# Fitting a minibinder to a UpxY antiterminator

The surface this binder covers centres on a lysine-rich pair of strands, with hydrophobic side chains exposed among the charges and a helix nearby. It belongs to a UpxY family transcription antiterminator from Bacteroidia. The 64-residue minibinder lays its third strand alongside a target strand and rests its helices on the exposed side chains.

Target sequence: MTASDAPYWYALRVTYSREMIVKEYCDANQIINFIPLEQRVYEKNGIKIKKLEPVIRNLIFLRTNRTHISKLKERFPVRYIIDKGTGDPIIVPEKQMLHFIAVAGNYEQQVVFLSPDELKAKIGSRVRVRDGVFKGVEGILVKIRNNKRVVVQIEGLLVVATHYIHPSLLESLE

Starting binder: MKRKKDSLIKITEKEFKEMMKALGLSDLYDEVMPDYYNEEIYLRTFEEGGKEGIEFIIRPKKNQ

Modelled complex:
């Protein structure tokens, strides 16, 4: 097949909060996918319930071709999320998506999810984590909630930040 | 190093519902609304500062 049939990371909207059902179908059919989840804490009488829930409802990332997405649309109410600047479906660059998953998929770490607006054009240096649980992750070093963290962004959709990373574990990419 | 006071045990939806009712937390159970078809429920017991505690952890099932 040609390059036009190559898989890409697409961002999809799933109507009626059915993203977890779409994920189940994709897993069963070996379609690579990711839904960012975060731990939500419910508490009463000193008892906590910690539940993993989608960070953004109605969102799933798929690494597949357009033909498979067309078939998926026959079964589920999914649609492409459109890049407002280009008018085309958002495609997340492979390396960017891998770094995002490496941080966002680490549910046992106290990562922070932010909207793009919450980042508010903060400026930081490009870095790579050289060791530790986030070894190999590249992102921007930014101060978030009083701690310098490594931030990875899917533009226009979602931002994830690591926990505090000691500067000795970082190397500059600039 | 293992401490017998810090454990993680998978429980059924029935067990979770019964425990929440026994703890007087039925309204919290209703707010959480676990989906046992697609979720796994764990009971975590622990000791923190000399005090024993419990908490519940709910996360998606791993398909396989």
């Amino acid at each position: 097949m040609t390059a036009s049939d190559a898989p890409y990371w697409y961002a999809l909207r799933v109507t009626y909060s059915r993203e977890m059902i779409v994920k189940e179908y994709c897993d069963a059919n070996q379609i690579i996918n990711f839904i960012p989840l975060e731990q939500r804490v419910y508490e009463k009488n000193g008892i906590k319930i910690k539940k993993l829930e989608p960070v953004i409802r109605n969102l799933i990332f798929l690494r597949t071709n357009r033909t498979h997405i067309s078939k998926l649309k026959e079964r589920f109410p999914v649609r492409y999320i459109i890049d407002k600047g280009t008018g085309d479906p958002i495609i997340v660059p492979e390396k960017q998506m891998l770094h995002f998953i490496a941080v966002a998929g680490n549910y046992e770490q106290q990562v922070v999810f932010l909207s793009p607006d919450e980042l508010k054009a903060k400026i930081g240096s490009r870095v790579r984590v050289r060791d530790g649980v986030f070894k190999g992750v590249e992102g921007i070093l930014v101060k978030i909630r009083n701690n310098k963290r490594v931030v990875v962004q899917i533009e226009g959709l979602l931002v994830v930040a690591t926990h505090y990373i000691h500067p000795s574990l970082l190397e500059s990419l600039e | 190093m293992k401490r017998k006071k810090d454990s993680l045990i998978k429980i059924t939806e029935k067990e979770f519902k019964e425990m929440m009712k026994a703890l007087g937390l039925s309204d919290l159970y209703d707010e959480v609304m676990p989906d046992y078809y697609n979720e796994e429920i764990y009971l975590r017991t622990f000791e923190e500062g000399g005090k024993e505690g419990i908490e519940f952890i709910i996360r998606p099932k791993k398909n396989q």

At the start, binder Phe56 and Ile58 form backbone hydrogen bonds with target Lys48, Lys50 and Leu52. Hydrophobic binder side chains gather around target Ile49, and binder Glu55 makes a salt bridge with target Lys50. All structures and changes in binding described here are computed, and none has been checked by measurement.

## The binder's loop and third strand

What does D35H do in the loop after the binder's second helix?

Prediction: The mutant is predicted to bind more tightly than the start and becomes the best design so far. Neither aspartate nor histidine keeps a contact with the target, and binder Leu28 loses touch with target Tyr42. The mutation removes a negative charge, but the contacts do not explain the gain.

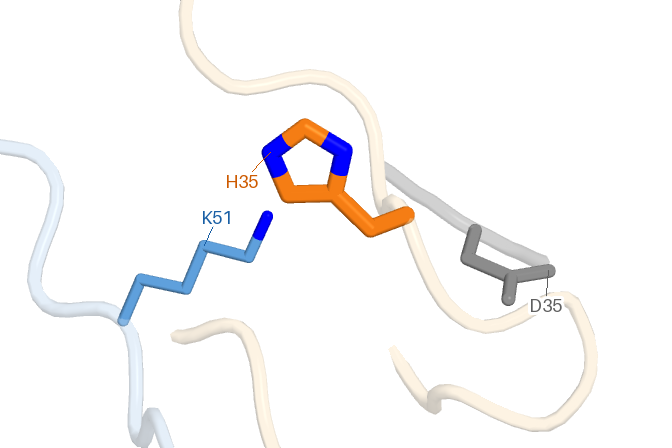
D35H near target Lys51, with the earlier binder laid onto the new pose, the old side chain gray, the new one orange and the target residue blue. Only one of the repeated predictions is pictured each time, with dashes for its possible hydrogen bonds; a bond that most other predictions lack is treated as absent in the text.

With His35 in place, what comes of G53H in the third strand?

Prediction: Computed binding is about the same, so the mutation is not kept. Histidine adds a ring where glycine has no side chain, yet neither engages the target. Binder Leu28 regains target Tyr42 without evident benefit.

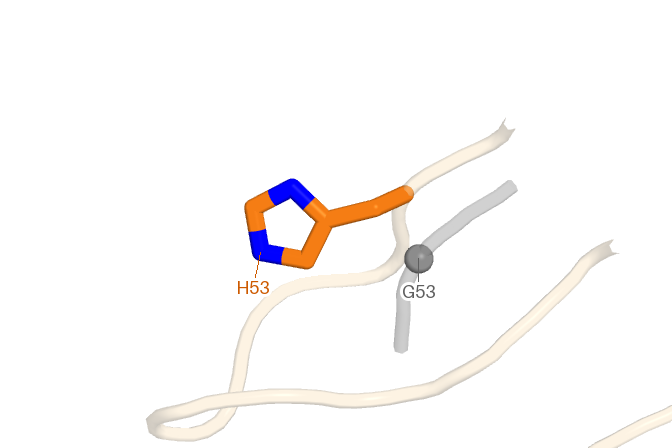
G53H, with no target residue near enough to draw.

How does L28E/F56T/Q64G fare, changing the second helix, third strand and C-terminus?

Prediction: It underperforms the best design so far by a wide margin in silico and is dropped. Binder Glu28 trades leucine's contact with target Ile49 for a salt bridge to target Lys44. Binder Thr56 keeps the backbone hydrogen bonds and touches target Ile49, but no longer reaches target Ile47. Binder Gly64 gives up only a glancing contact with target Asp27. Lost hydrophobic cover probably outweighs the new charge pair, though no single mutation can be blamed.

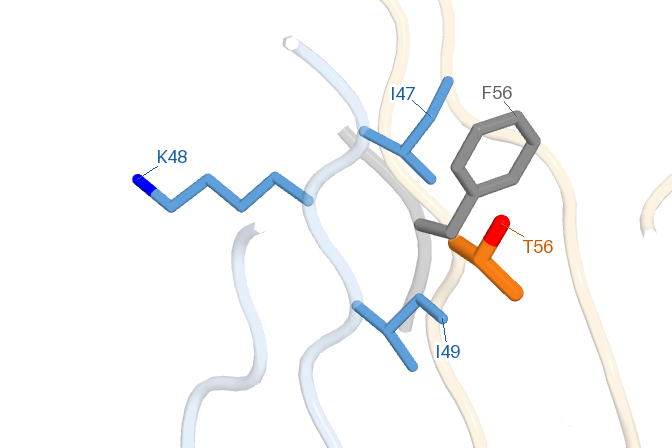
F56T beside target Ile47, Lys48 and Ile49.

What happens with P60A, at the end of the third strand?

Prediction: This mutant is predicted to bind more weakly, so proline stays. Binder Pro60 rests against target Met20 and Leu52, whereas alanine only grazes that methionine. The proline ring probably fills this hydrophobic spot better, and its rigidity may also help.

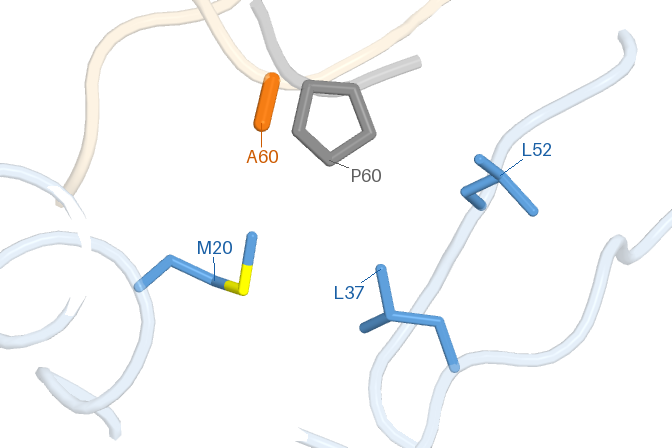
P60A among target Met20, Leu37 and Leu52.

## The second strand and adjoining loop

Does F46Y/E47L/G53H, on the second and third strands, alter binding?

Prediction: It is roughly level with the best design so far in silico and is set aside. None of these positions holds a contact with the target before or after, which may be why their altered chemistry matters little.

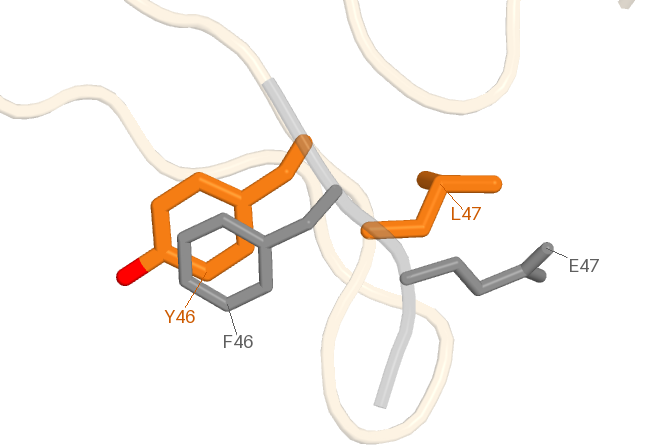
F46Y and E47L, with no target residue within drawing range.

What about Y36D/E39V/E47L, spanning the loop and second strand?

Prediction: The mutant outperforms the best design so far in silico, and all three mutations carry forward alongside His35. Binder Tyr36 only brushes target Ser17, while Asp36 settles against Ile21 on the target helix. The binder's unchanged Asn38 gains a backbone hydrogen bond to target Glu24, and its Leu28 again meets target Tyr42.

Binder Val39 loses glutamate's faint touch on target Lys51, and binder position 47 stays out of contact. A better-seated loop is a plausible explanation, but this mutant cannot show which mutation is responsible.

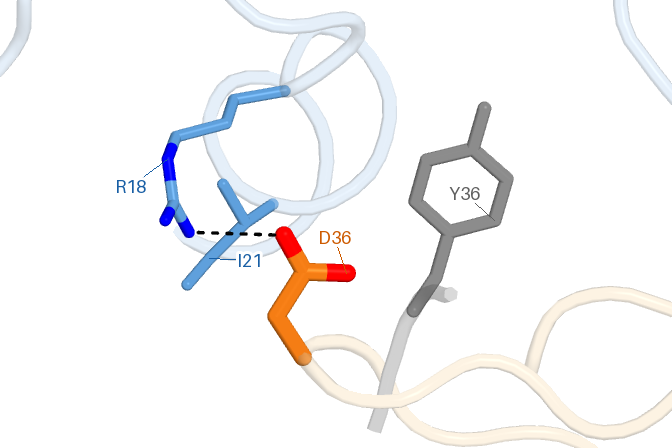
Y36D near target Arg18 and Ile21, with the earlier binder laid onto the new pose.

## The paired strand and first helix

Does R59Q, which removes a charge from the third strand, make a difference?

Prediction: Modelled binding hardly moves, and arginine is retained. Glutamine lies against target Leu52, which arginine only skims, but the closer contact brings no clear advantage.

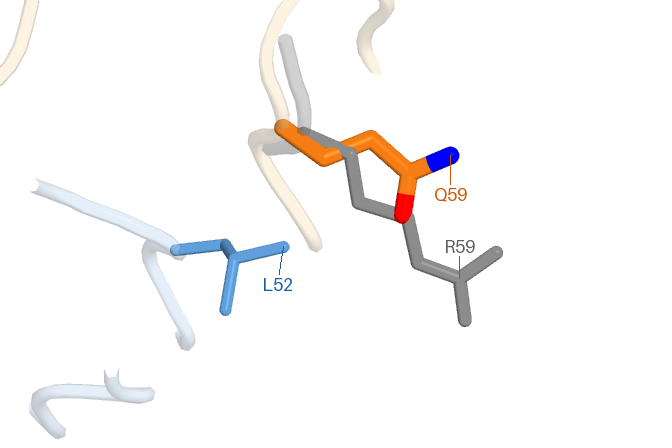
R59Q next to target Leu52.

How does G53H behave alongside the revised loop?

Prediction: It again leaves predicted binding essentially unchanged and is not adopted. Binder position 53 still forms no lasting contact with the target.

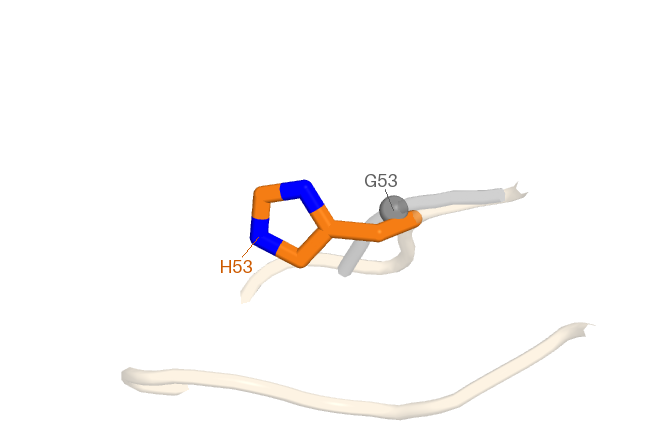
G53H, with no target residue close enough to appear.

What follows from L23I in the first helix?

Prediction: The mutant roughly ties with the best design so far in silico, so leucine remains. Binder Leu23 grazes target Asn45, while isoleucine leans on target Ile47. Meanwhile, binder Leu28 parts from target Tyr42, a contact that comes and goes without tracking the outcomes.

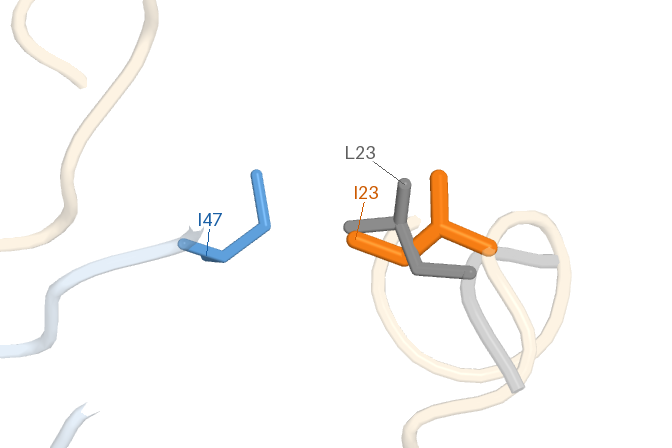
L23I beside target Ile47.

Does side-chain branching matter when I58L alters the paired strand?

Prediction: Binding is expected to be similar, and isoleucine stays. Both residues contact target Ile49 and Lys51 and form backbone hydrogen bonds with target Lys50 and Leu52. The site appears to accept either shape of this medium-sized hydrophobic side chain.

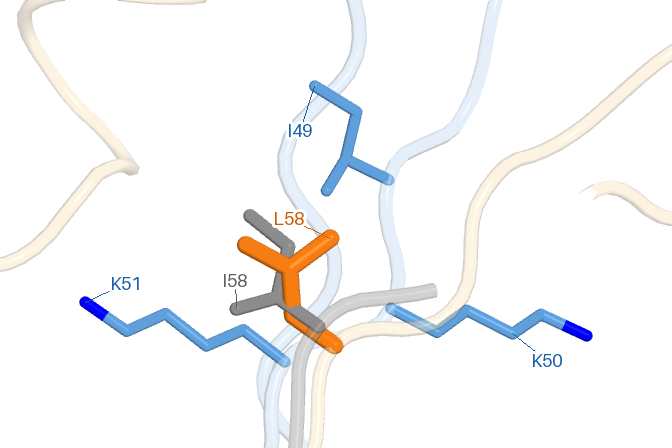
I58L alongside target Ile49, Lys50 and Lys51.

Back in the first helix, what does L23V do?

Prediction: There is no appreciable change in silico, and the mutation is left behind. The shorter valine has no persistent target contact, but leucine's touch on target Asn45 is so light that there is probably little to lose.

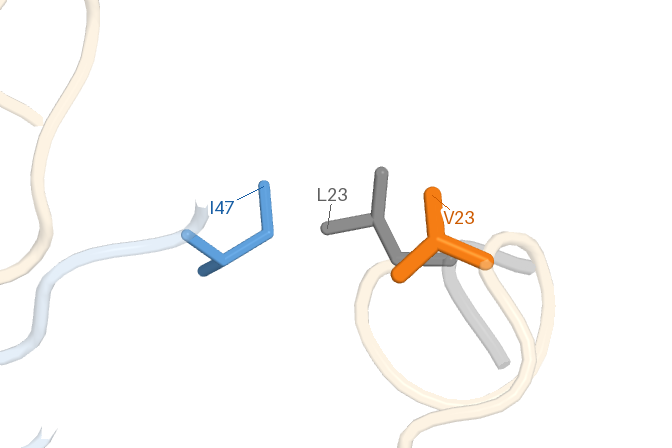
L23V near target Ile47.

## Around target Ile49 and Lys50

How does V32L/P60V/K62E fare across the second helix, third strand and tail?

Prediction: It is predicted to bind more weakly than the best design so far and is discarded. Binder Leu32 preserves valine's contacts with target Tyr42, Ile49 and Lys51, and binder position 62 remains free of the target. Binder Val60 keeps target Met20 but loses target Leu37 and Leu52.

Elsewhere, binder Leu28 and Glu31 leave target Tyr42, and binder Asn38 loses its backbone hydrogen bond to target Glu24. Given P60A, the missing proline is a likely contributor, although it is not isolated here.

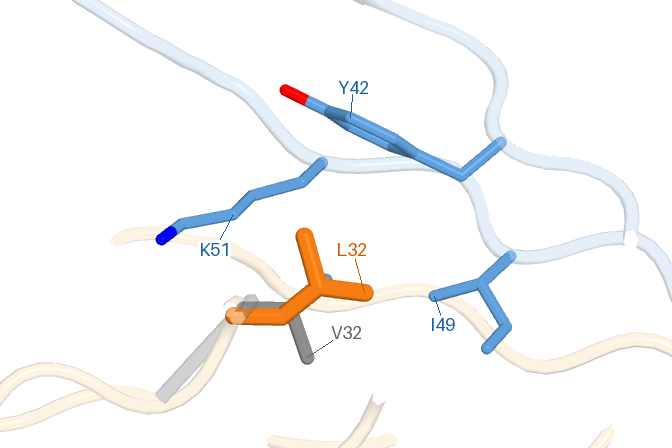
V32L with target Tyr42, Ile49 and Lys51.

What does F56A, in the third strand, do on its own?

Prediction: The mutant underperforms in silico, so phenylalanine is kept. Alanine maintains the backbone hydrogen bonds to target Lys48 and Lys50, but loses the ring's contacts with target Ile47 and Ile49. Binder Met20 also comes away from target Ile49, and binder Glu55 from target Lys48. Binder Ile54 gains a backbone hydrogen bond to target Lys48, yet strand pairing apparently cannot replace the hydrophobic cover.

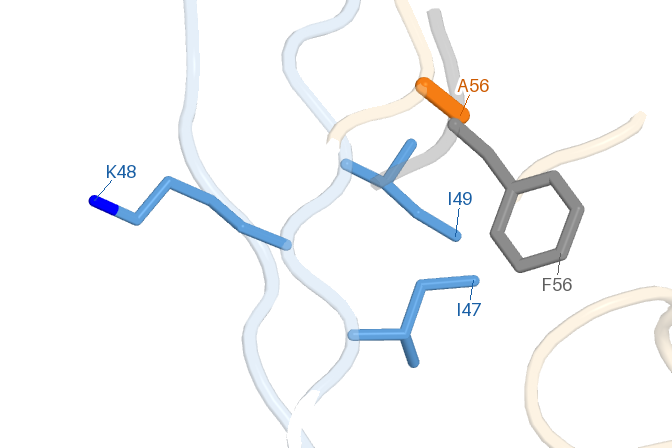
F56A facing target Ile47, Lys48 and Ile49.

What is the effect of Y37R/E55W/K62H in the loop, third strand and tail?

Prediction: Binding is predicted to be much weaker, and the best design so far stands. Binder Arg37 loses tyrosine's contact with target Met20. Binder Trp55 still lies against target Lys48 and Lys50 but, being uncharged, cannot keep the salt bridge to the latter. Binder Asn38 loses its hydrogen bonding to target Glu24, while binder position 62 stays out of contact. Both the loosened loop and the lost charge pair could contribute.

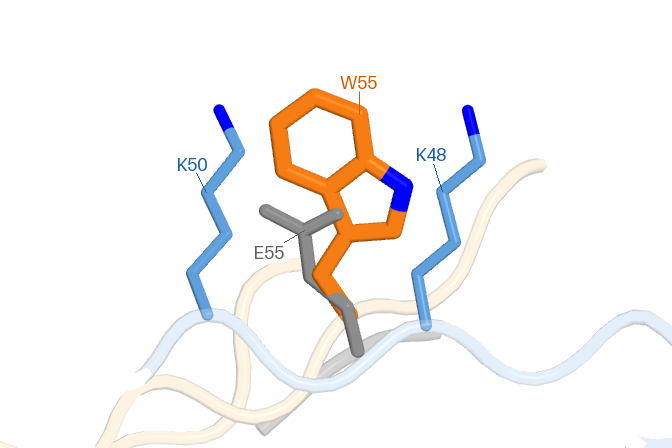
E55W against target Lys48 and Lys50.

Where does L28I/D36Y/F56E lead, changing the second helix and third strand while restoring a loop tyrosine?

Prediction: It underperforms heavily in silico and is not kept. Its position on the target cannot be modelled reliably, so its contacts are unknown. Before mutation, binder Leu28 touches target Tyr42 and Ile49, binder Asp36 touches target Ile21, and binder Phe56 covers target Ile47 and Ile49. A carboxylate would probably suit those last isoleucines poorly, since burying an unpaired charge is costly, but the other mutations may share the blame.

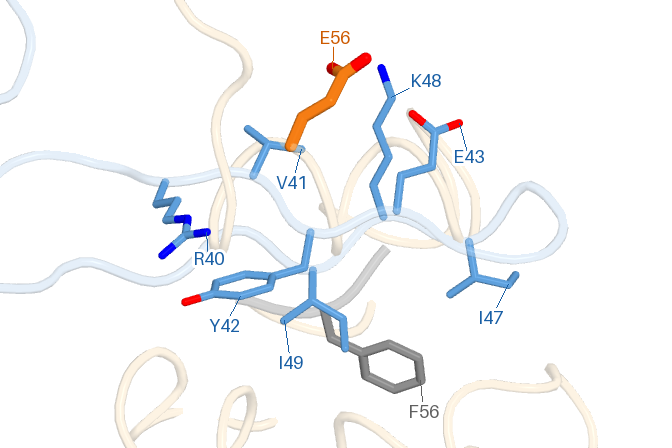
F56E, with the mutant laid onto the earlier design's pose, near target residues including Tyr42, Ile47, Lys48 and Ile49.

What happens when L28M/E55K/F56L changes the second helix and third strand?

Prediction: This mutant is predicted to bind far more weakly and is dropped. Binder Lys55 puts a positive charge near target Lys50, replacing a salt bridge with likely repulsion. Binder Leu56 keeps the strand pairing and target Ile49 but misses target Ile47. Binder Met28 retains leucine's contacts and adds target Glu43 and Lys44, while binder Met20 loses target Ile49 and binder Asn38 loses a hydrogen bond to target Glu24. The charge reversal and lost ring are plausible causes, though their shares cannot be separated.

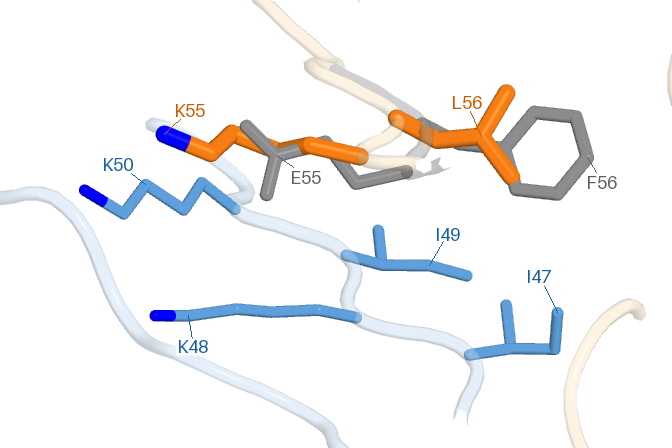
F56L and E55K along target Ile47, Lys48, Ile49 and Lys50.

## The whole interface

The best design overall carries D35H/Y36D/E39V/E47L. It is predicted to bind much more tightly than the start, and its interface is modelled with confidence.

Final binder: MKRKKDSLIKITEKEFKEMMKALGLSDLYDEVMPHDYNVEIYLRTFLEGGKEGIEFIIRPKKNQ

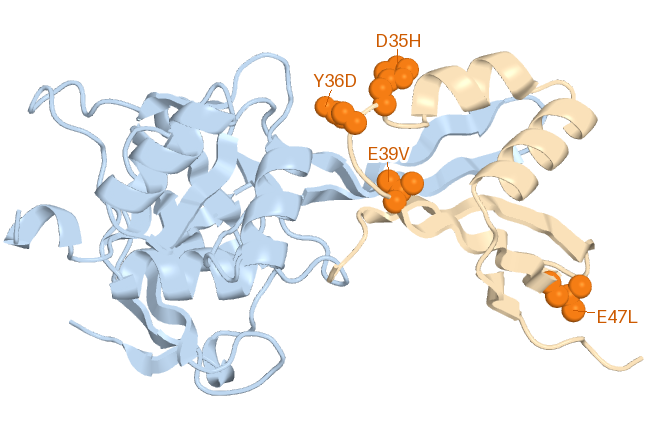
The final complex, with the target pale blue, the binder pale orange and the side chains that differ from the start as orange spheres.

The predictions favor a binder strand that pairs with target Lys48, Lys50 and Leu52 while covering the neighboring hydrophobic side chains. Single mutations support a large hydrophobic residue such as phenylalanine at binder position 56, isoleucine or leucine at 58, and proline at 60. Binder Met20, Leu25, Leu28 and Val32 complete the cover over target Tyr42, Ile47 and Ile49.

Combined mutations suggest, less directly, an acidic residue at binder position 55 opposite target Lys50, and a binder loop with Asp36, Tyr37 and Asn38 against the target helix. Histidine is favored over aspartate at binder position 35 for unclear reasons, while positions 23, 53 and 59 tolerate the substitutions tried. The predictions argue against shrinking binder Phe56 or replacing binder Pro60 and, more tentatively, against putting polar groups over the target's Ile47 and Ile49 or a positive charge beside its Lys50.